# A nanobody against a TonB C-terminal domain

The nanobody covers the face of a β-sheet, a neighbouring helix and nearby loops on a TonB C-terminal domain-containing protein from Hymenobacter sp. CRA2. All structures and binding outcomes here are predicted, and none is measured.

Target: MGLLPFLAGAQTKPTPAKKAPAAVQLRPADTPVPTGNGPHDSTRVYDFAEQMPLPPGGLAAFEAYLAQHLRLPAEVQSGAVTGKVFVRFVVMPSGRLADLRVTRSLSPAADAEALRVLRDMPRWSPAKQNGAVASVAYSLPINFAPAKTK

Starting nanobody: QVQLQESGGGLVQAGGSLKLSCTASGLSNFLTQTGWFRQIARKKREFVASINSENGSTNYLDSVKGRFIISRDDAKNTLYLQMNSLKPEDTAVYYCAAMMGMLTPLRESQVQYWGQGTQVTVSS

The two are predicted to dock like this:
Amino acid sequence: MGLLPFLAGAQTKPTPAKKAPAAVQLRPADTPVPTGNGPHDSTRVYDFAEQMPLPPGGLAAFEAYLAQHLRLPAEVQSGAVTGKVFVRFVVMPSGRLADLRVTRSLSPAADAEALRVLRDMPRWSPAKQNGAVASVAYSLPINFAPAKTK
Amino acid sequence: QVQLQESGGGLVQAGGSLKLSCTASGLSNFLTQTGWFRQIARKKREFVASINSENGSTNYLDSVKGRFIISRDDAKNTLYLQMNSLKPEDTAVYYCAAMMGMLTPLRESQVQYWGQGTQVTVSS
């Protein structure tokens, strides 16, 4: 990645902290490390970051948030329509989400609800790049399926 | 969190085929990039193939292109790697890998979740 950990050997488990590359025949840039423009450019939206953002409270809290706040459209409740809506957005350094848009549609009502429920979230943990908070582009599926009944 | 479980590895003669599976469980509904890496003995782990859940875009290591096919079954939450025309140099431990949120093809340093690995051995 900058991406270039050099890279004393391959990682066998992923880690949040990045590092990775010294290699005999290195093609570009798998190491980290980034630009000559100073430590951080706060106006840049990254395609990936050394530390990717997380929903508030982490993934389990996010699943719980959706279970509590996602409003299933009638066509989803009946089972006529099920599946995922993909939403792209930017996670800002503040943890707010910006530029939300549906990039893989399910139905007009499900698409609108996916946007609403994401807009209403508390602040995310933002990305970090070179030790500083950064904006990063993000893609997230929201699953629509009938509520389980007993 | 997310658990990834590989299956389908084994011993096969050169020229043969195997199909690897990777089933995701736990909080796996949010994964956007999934793929396969392999570790050949005494070498660094290398990328093999990836697929983007949003649009189905695939990427392959040049040396496997045309022989390996990555695919997903969204209903079963399962990733596959069909490996055809296997060569002894394909012998490796194959790892399932996944990431949420990513818009770009999966790179090793960005993987959030790894499987335990499954051995593929191709005899000459």

Numbering runs sequentially along each chain rather than following an antibody scheme. Swaps are always in the nanobody, and each variant is compared with the parent sequence, the best design so far.

1. Glutamate 54 to glycine in CDR2 comes with glycine 101 to serine in CDR3. Glu54 lies against target Phe86, forms a salt bridge with Arg88 and hydrogen-bonds to Thr103 and Ser139; Gly101 bonds backbone to backbone with target Ser139. Computed binding goes down sharply. Gly54 makes only a backbone bond to target Arg104, and Ser101 meets Tyr138 instead of Ser139. Losing these polar anchors probably explains the drop.

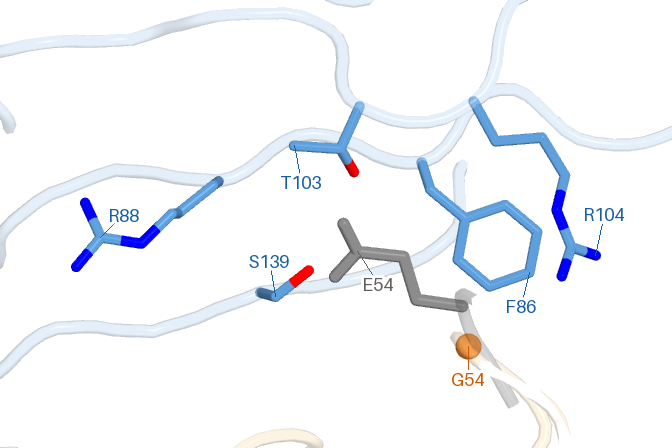
Glutamate 54 to glycine near target Phe86, Arg88, Thr103 and Ser139, with the old side chain gray, the new residue orange and the target blue. Here and below, any dashes link polar atoms that lie close in one sampled model; the text counts only contacts that most of the models share.

2. Leucine 27 to phenylalanine and leucine 31 to tyrosine in CDR1 join leucine 103 to phenylalanine in CDR3. Leu27 rests on the target helix at Leu59, Ala60 and Glu63, Leu31 grazes target Pro141, and Leu103 covers target Arg88, Ala137 and Ser139. The variant is predicted to bind much worse. Phe103 trades Ser139 for target Leu26, and the nanobody's Phe30 loses much of its helix contact. The rings may be too bulky.

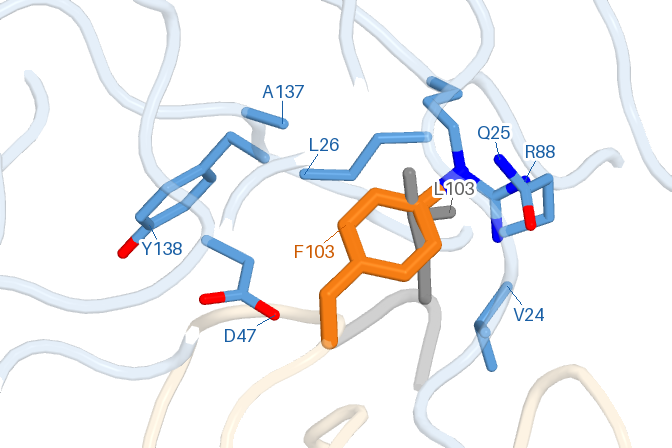
Leucine 103 to phenylalanine among target Leu26, Arg88 and Ala137.

3. The swaps are phenylalanine 30 to leucine, threonine 32 to tyrosine and methionine 102 to leucine. On the target, Phe30 nestles among Leu59, Phe62, Glu63, Leu66 and Leu140, Thr32 touches Ser139 and Pro141, and Met102 meets Phe48 and Met52. Predicted affinity is far lower. Leu30 reaches only Phe62, Tyr32 keeps only Pro141, and Leu102 moves to target Phe86 and Ser139. An underfilled hydrophobic pocket is one plausible cause.

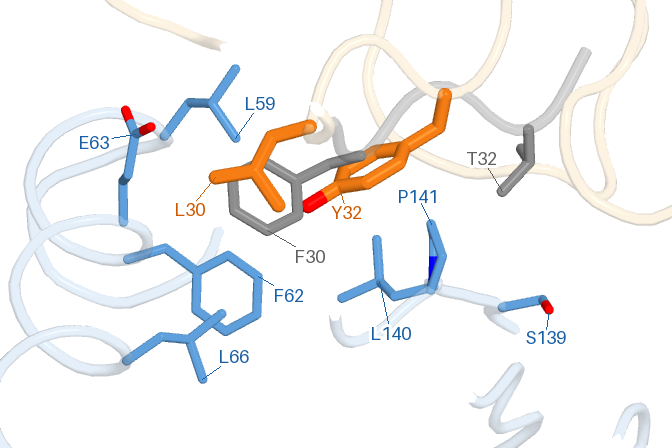
Phenylalanine 30 to leucine and threonine 32 to tyrosine, with target Leu59, Phe62, Leu66 and Pro141.

4. This variant combines leucine 27 to glycine, arginine 107 to asparagine and tyrosine 113 to valine. Leu27 sits on the target helix, Arg107 has no stable partner, and Tyr113 brushes target Leu59. It is a poorer predicted binder. Asn107 picks up target Phe48 and Gly27 bonds to Glu63 through its backbone, but these apparently cannot replace the lost hydrophobic contact.

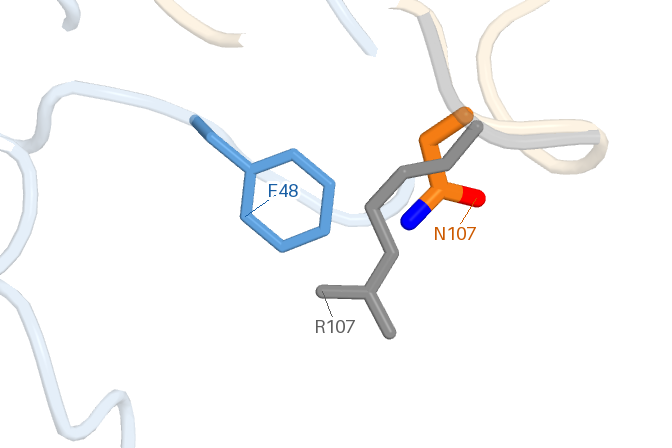
Arginine 107 to asparagine beside target Phe48, with the old binder laid onto the new pose.

5. Leucine 27 to glycine is paired with glutamate 54 to arginine, altering both a helix contact and the partner of target Arg88. The pair is expected to reduce affinity greatly. The nanobody docks differently, with Gly27 disengaged and Arg54 against target Phe86 and Ser139. A positive charge probably sits badly near target Arg88 and Arg104.

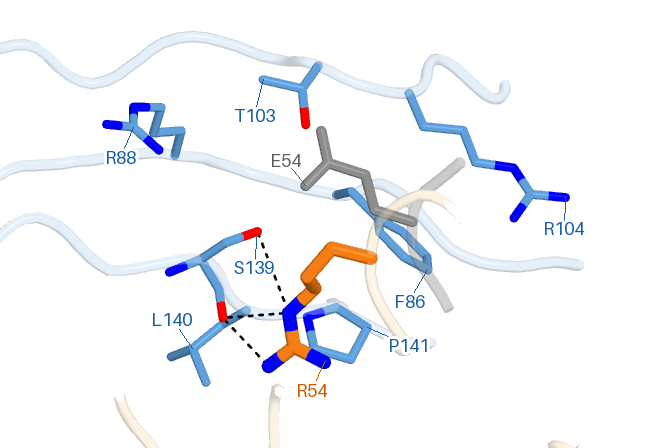
Glutamate 54 to arginine amid target Phe86, Arg88, Arg104 and Ser139.

6. Leucine 27 to glycine now accompanies glycine 101 to valine. The old residues touch the target's helix and its Ser139 backbone, respectively. Computed binding falls steeply. Val101 meets target Met52 and Tyr138 but loses the backbone bond, as serine did. A side chain here may keep the loop from lying close to the strand.

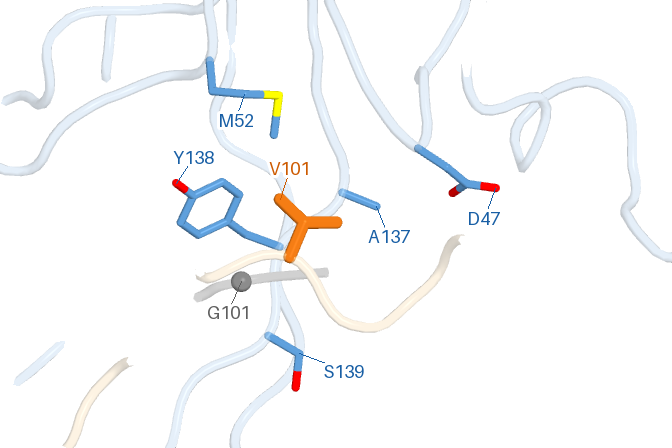
Glycine 101 to valine near target Met52, Tyr138 and Ser139.

7. Leucine 103 to valine comes with glutamate 108 to leucine. Leu103 lies over target Arg88, Ala137 and Ser139, while Glu108 has no lasting contact. This variant is predicted to bind better and becomes the parent sequence. Val103 keeps those neighbours and adds target Asp47 and Tyr138; Leu108 stays clear. The shorter side chain may let CDR3 settle closer, although neither swap is tested alone.

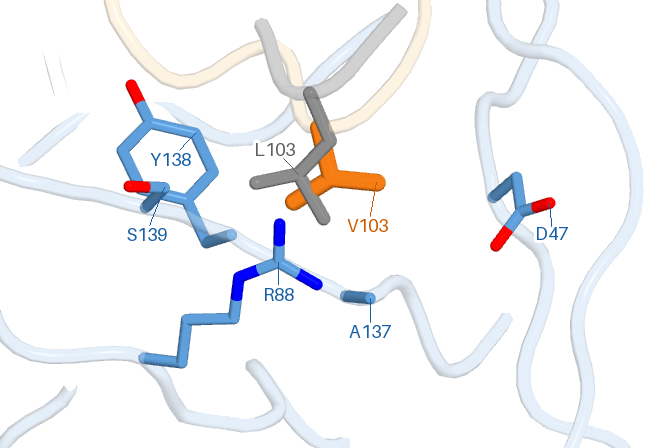
Leucine 103 to valine among target Asp47, Arg88, Ala137, Tyr138 and Ser139.

8. Next are leucine 31 to isoleucine and glutamate 54 to leucine. Leu31 skims target Pro141, and Glu54 holds its bonds to target Arg88, Thr103 and Ser139. Predicted affinity is much lower. No reliable docking arrangement emerges, so new contacts cannot be read, but leucine lacks the carboxylate those bonds require.

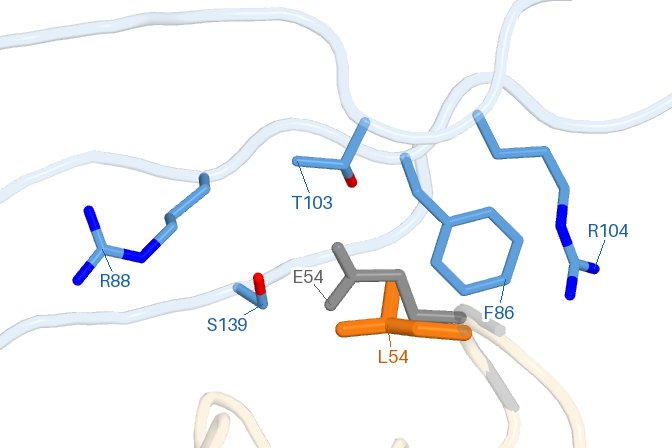
Glutamate 54 to leucine, with target Phe86, Arg88, Thr103 and Ser139.

9. Glutamate 54 to phenylalanine is combined with glutamine 112 to leucine. Glu54 occupies its polar site beside target Phe86, whereas Gln112 makes no persistent contact. The result is a far poorer predicted binder. Its placement is again too uncertain to interpret, though a nonpolar ring would presumably leave the target's hydrogen-bonding groups unpartnered.

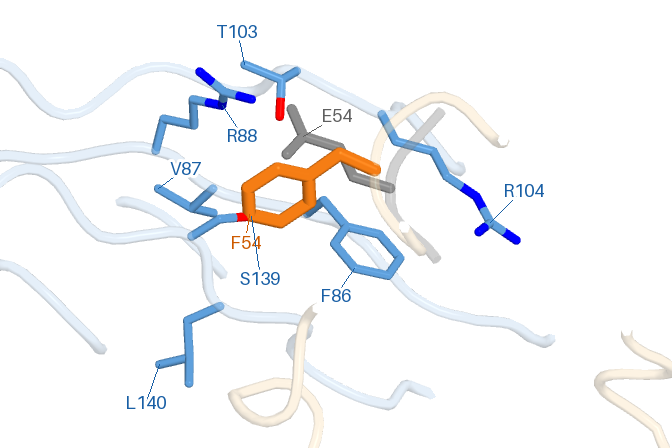
Glutamate 54 to phenylalanine near target Phe86, Arg88 and Thr103, with the variant laid onto the earlier design's pose.

10. Here the swaps are leucine 31 to isoleucine, serine 53 to alanine and glutamine 110 to asparagine. Leu31 and Gln110 lightly touch target Pro141 and Phe48, respectively; Ser53 meets target Phe86 and bonds to Arg104 through its backbone. Computed binding goes up, and all three swaps enter the parent sequence. Ala53 retains both interactions, which need no hydroxyl, Asn110 sits more firmly on Phe48, and Ile31 stays peripheral. Other CDR3 contacts are lost, as is the salt bridge from Glu54 to target Arg88, so contacts only partly explain the gain.

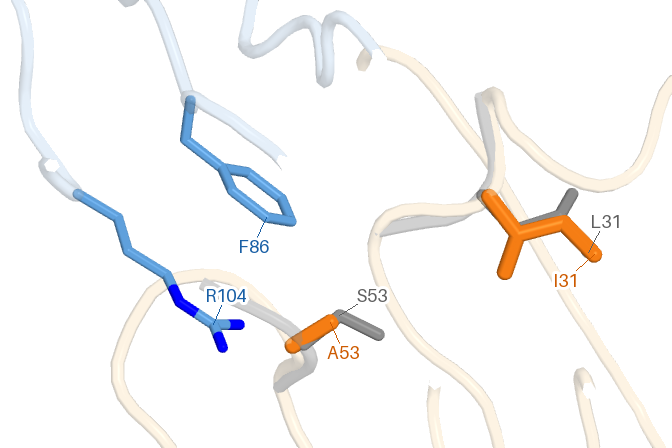
Serine 53 to alanine and leucine 31 to isoleucine, with target Phe86 and Arg104 and the old binder laid onto the new pose.

11. Threonine 32 to valine joins arginine 107 to lysine and serine 109 to arginine. Thr32 now touches target Phe86, Ser139 and Pro141, Arg107 grazes target Phe48, and Ser109 is free. The set is expected to reduce affinity. Val32 keeps the same neighbours and Arg109 takes over the light Phe48 contact, while the nanobody's Asn29 and Met102 lose target Lys84 and Met52, respectively. These small changes reveal no clear cause.

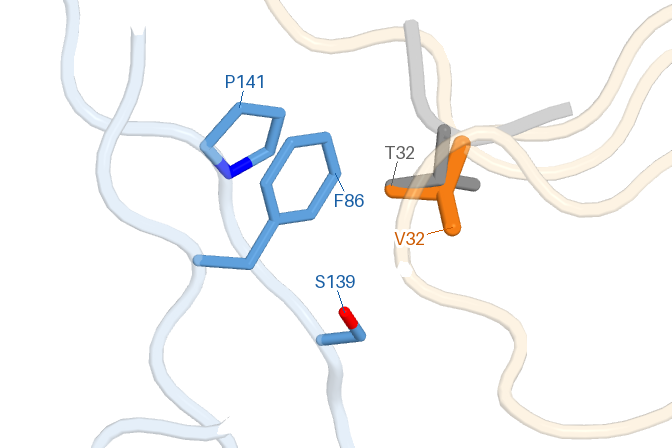
Threonine 32 to valine against target Phe86, Ser139 and Pro141.

12. This variant carries phenylalanine 30 to tyrosine, glutamate 54 to arginine and arginine 107 to glutamine. On the target, Phe30 fills its pocket, Glu54 bonds to Thr103 and Ser139, and Arg107 brushes Phe48. It is predicted to bind far worse. Tyr30 gains a hydrogen bond to target Glu63 but loses Leu140. Arg54 forfeits glutamate's bonds, and the salt bridge from framework Asp74 to target Arg104 breaks. With arginine again at 54, tyrosine's share is uncertain.

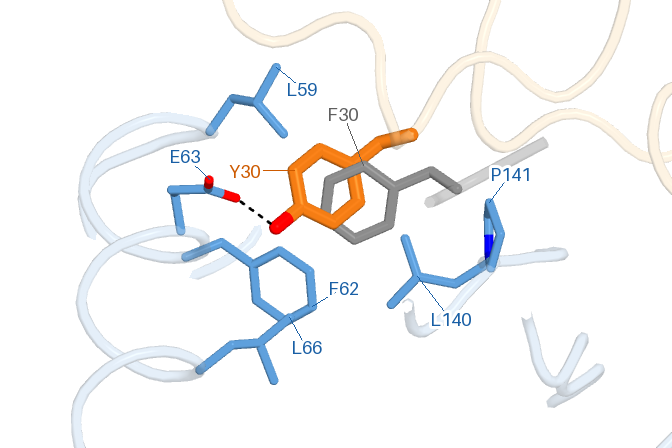
Phenylalanine 30 to tyrosine among target Leu59, Phe62, Glu63, Leu66 and Leu140.

13. Leucine 27 to asparagine comes with glutamate 54 to tryptophan. Leu27 covers the target helix, and Glu54 contacts target Phe86, Thr103 and Ser139. Computed binding drops heavily. Asn27 exchanges hydrophobic contact for a hydrogen bond to target Glu63, while Trp54 leans on Phe86 and Arg104. Added bulk seems no substitute for glutamate's hydrogen bonds.

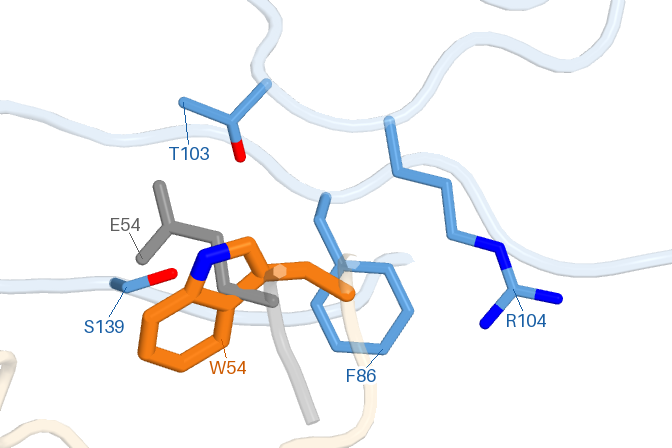
Glutamate 54 to tryptophan beside target Phe86, Thr103, Arg104 and Ser139.

14. The swaps are leucine 27 to phenylalanine, threonine 32 to arginine and leucine 108 to isoleucine. Leu27 meets the target helix, Thr32 meets its sheet, and Leu108 has no regular partner. Predicted affinity is substantially lower. Phe27 loses target Glu63, and Arg32 bonds to the target's Ser139 backbone but leaves Phe86 and Pro141. Like tyrosine, arginine may be too large for this spot.

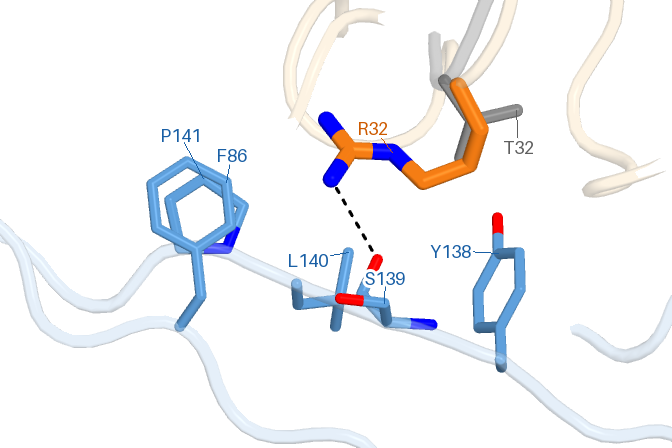
Threonine 32 to arginine near target Phe86, Ser139 and Pro141, with the old binder laid onto the new pose.

15. Phenylalanine 30 to methionine, valine 103 to glutamate and tyrosine 113 to valine go in together. On the target, Phe30 occupies its pocket, Val103 touches Asp47, Arg88, Ala137 and Tyr138, and Tyr113 skims Leu59. The variant is a much poorer predicted binder. Met30 reaches only target Phe62, and Glu103 gains a salt bridge to Arg88 but leaves Asp47, Ala137 and Tyr138. The new ion pair probably cannot offset the lost packing.

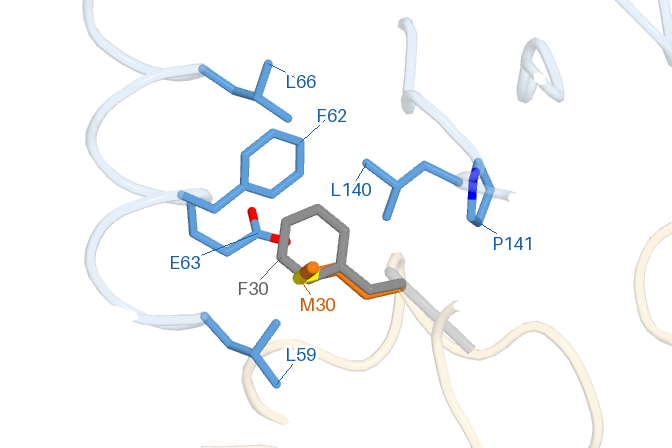
Phenylalanine 30 to methionine among target Leu59, Phe62, Leu66 and Leu140.

The best design is variant 10, carrying Ile31, Ala53, Val103, Leu108 and Asn110. It has a confidently modelled interface and is predicted to bind far better than the start.

Final nanobody: QVQLQESGGGLVQAGGSLKLSCTASGLSNFITQTGWFRQIARKKREFVASINAENGSTNYLDSVKGRFIISRDDAKNTLYLQMNSLKPEDTAVYYCAAMMGMVTPLRLSNVQYWGQGTQVTVSS

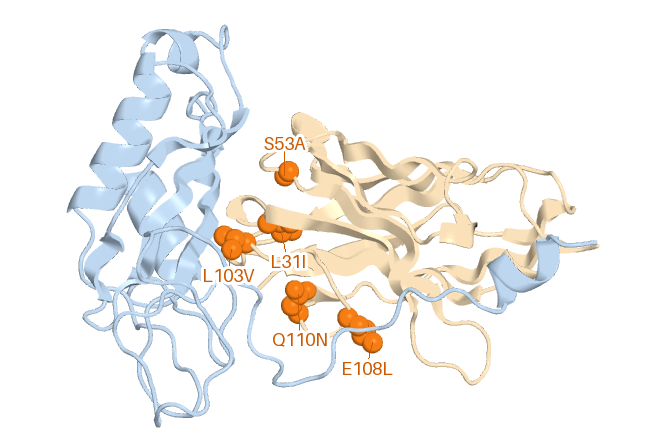
The final complex, with the target pale blue, the nanobody pale orange and side chains that differ from the start as orange spheres.

Because swaps always come in groups, the preferences at single positions are inferences. Against the target helix, the predictions favor leucine at nanobody position 27 and phenylalanine at 30, reaching through to target Leu140. On the sheet they favor threonine at 32, alanine at 53, glutamate at 54 to hydrogen-bond with target Thr103 and Ser139, and glycine at 101 to pair with the Ser139 backbone. A compact valine suits 103, while Met102 and Asn110 cover target Phe48 and Asp74 pairs with target Arg104. The predictions disfavor replacing Glu54, adding a side chain at 101, putting bulky residues at 32 or 103, and giving up hydrophobic contact for a new polar bond.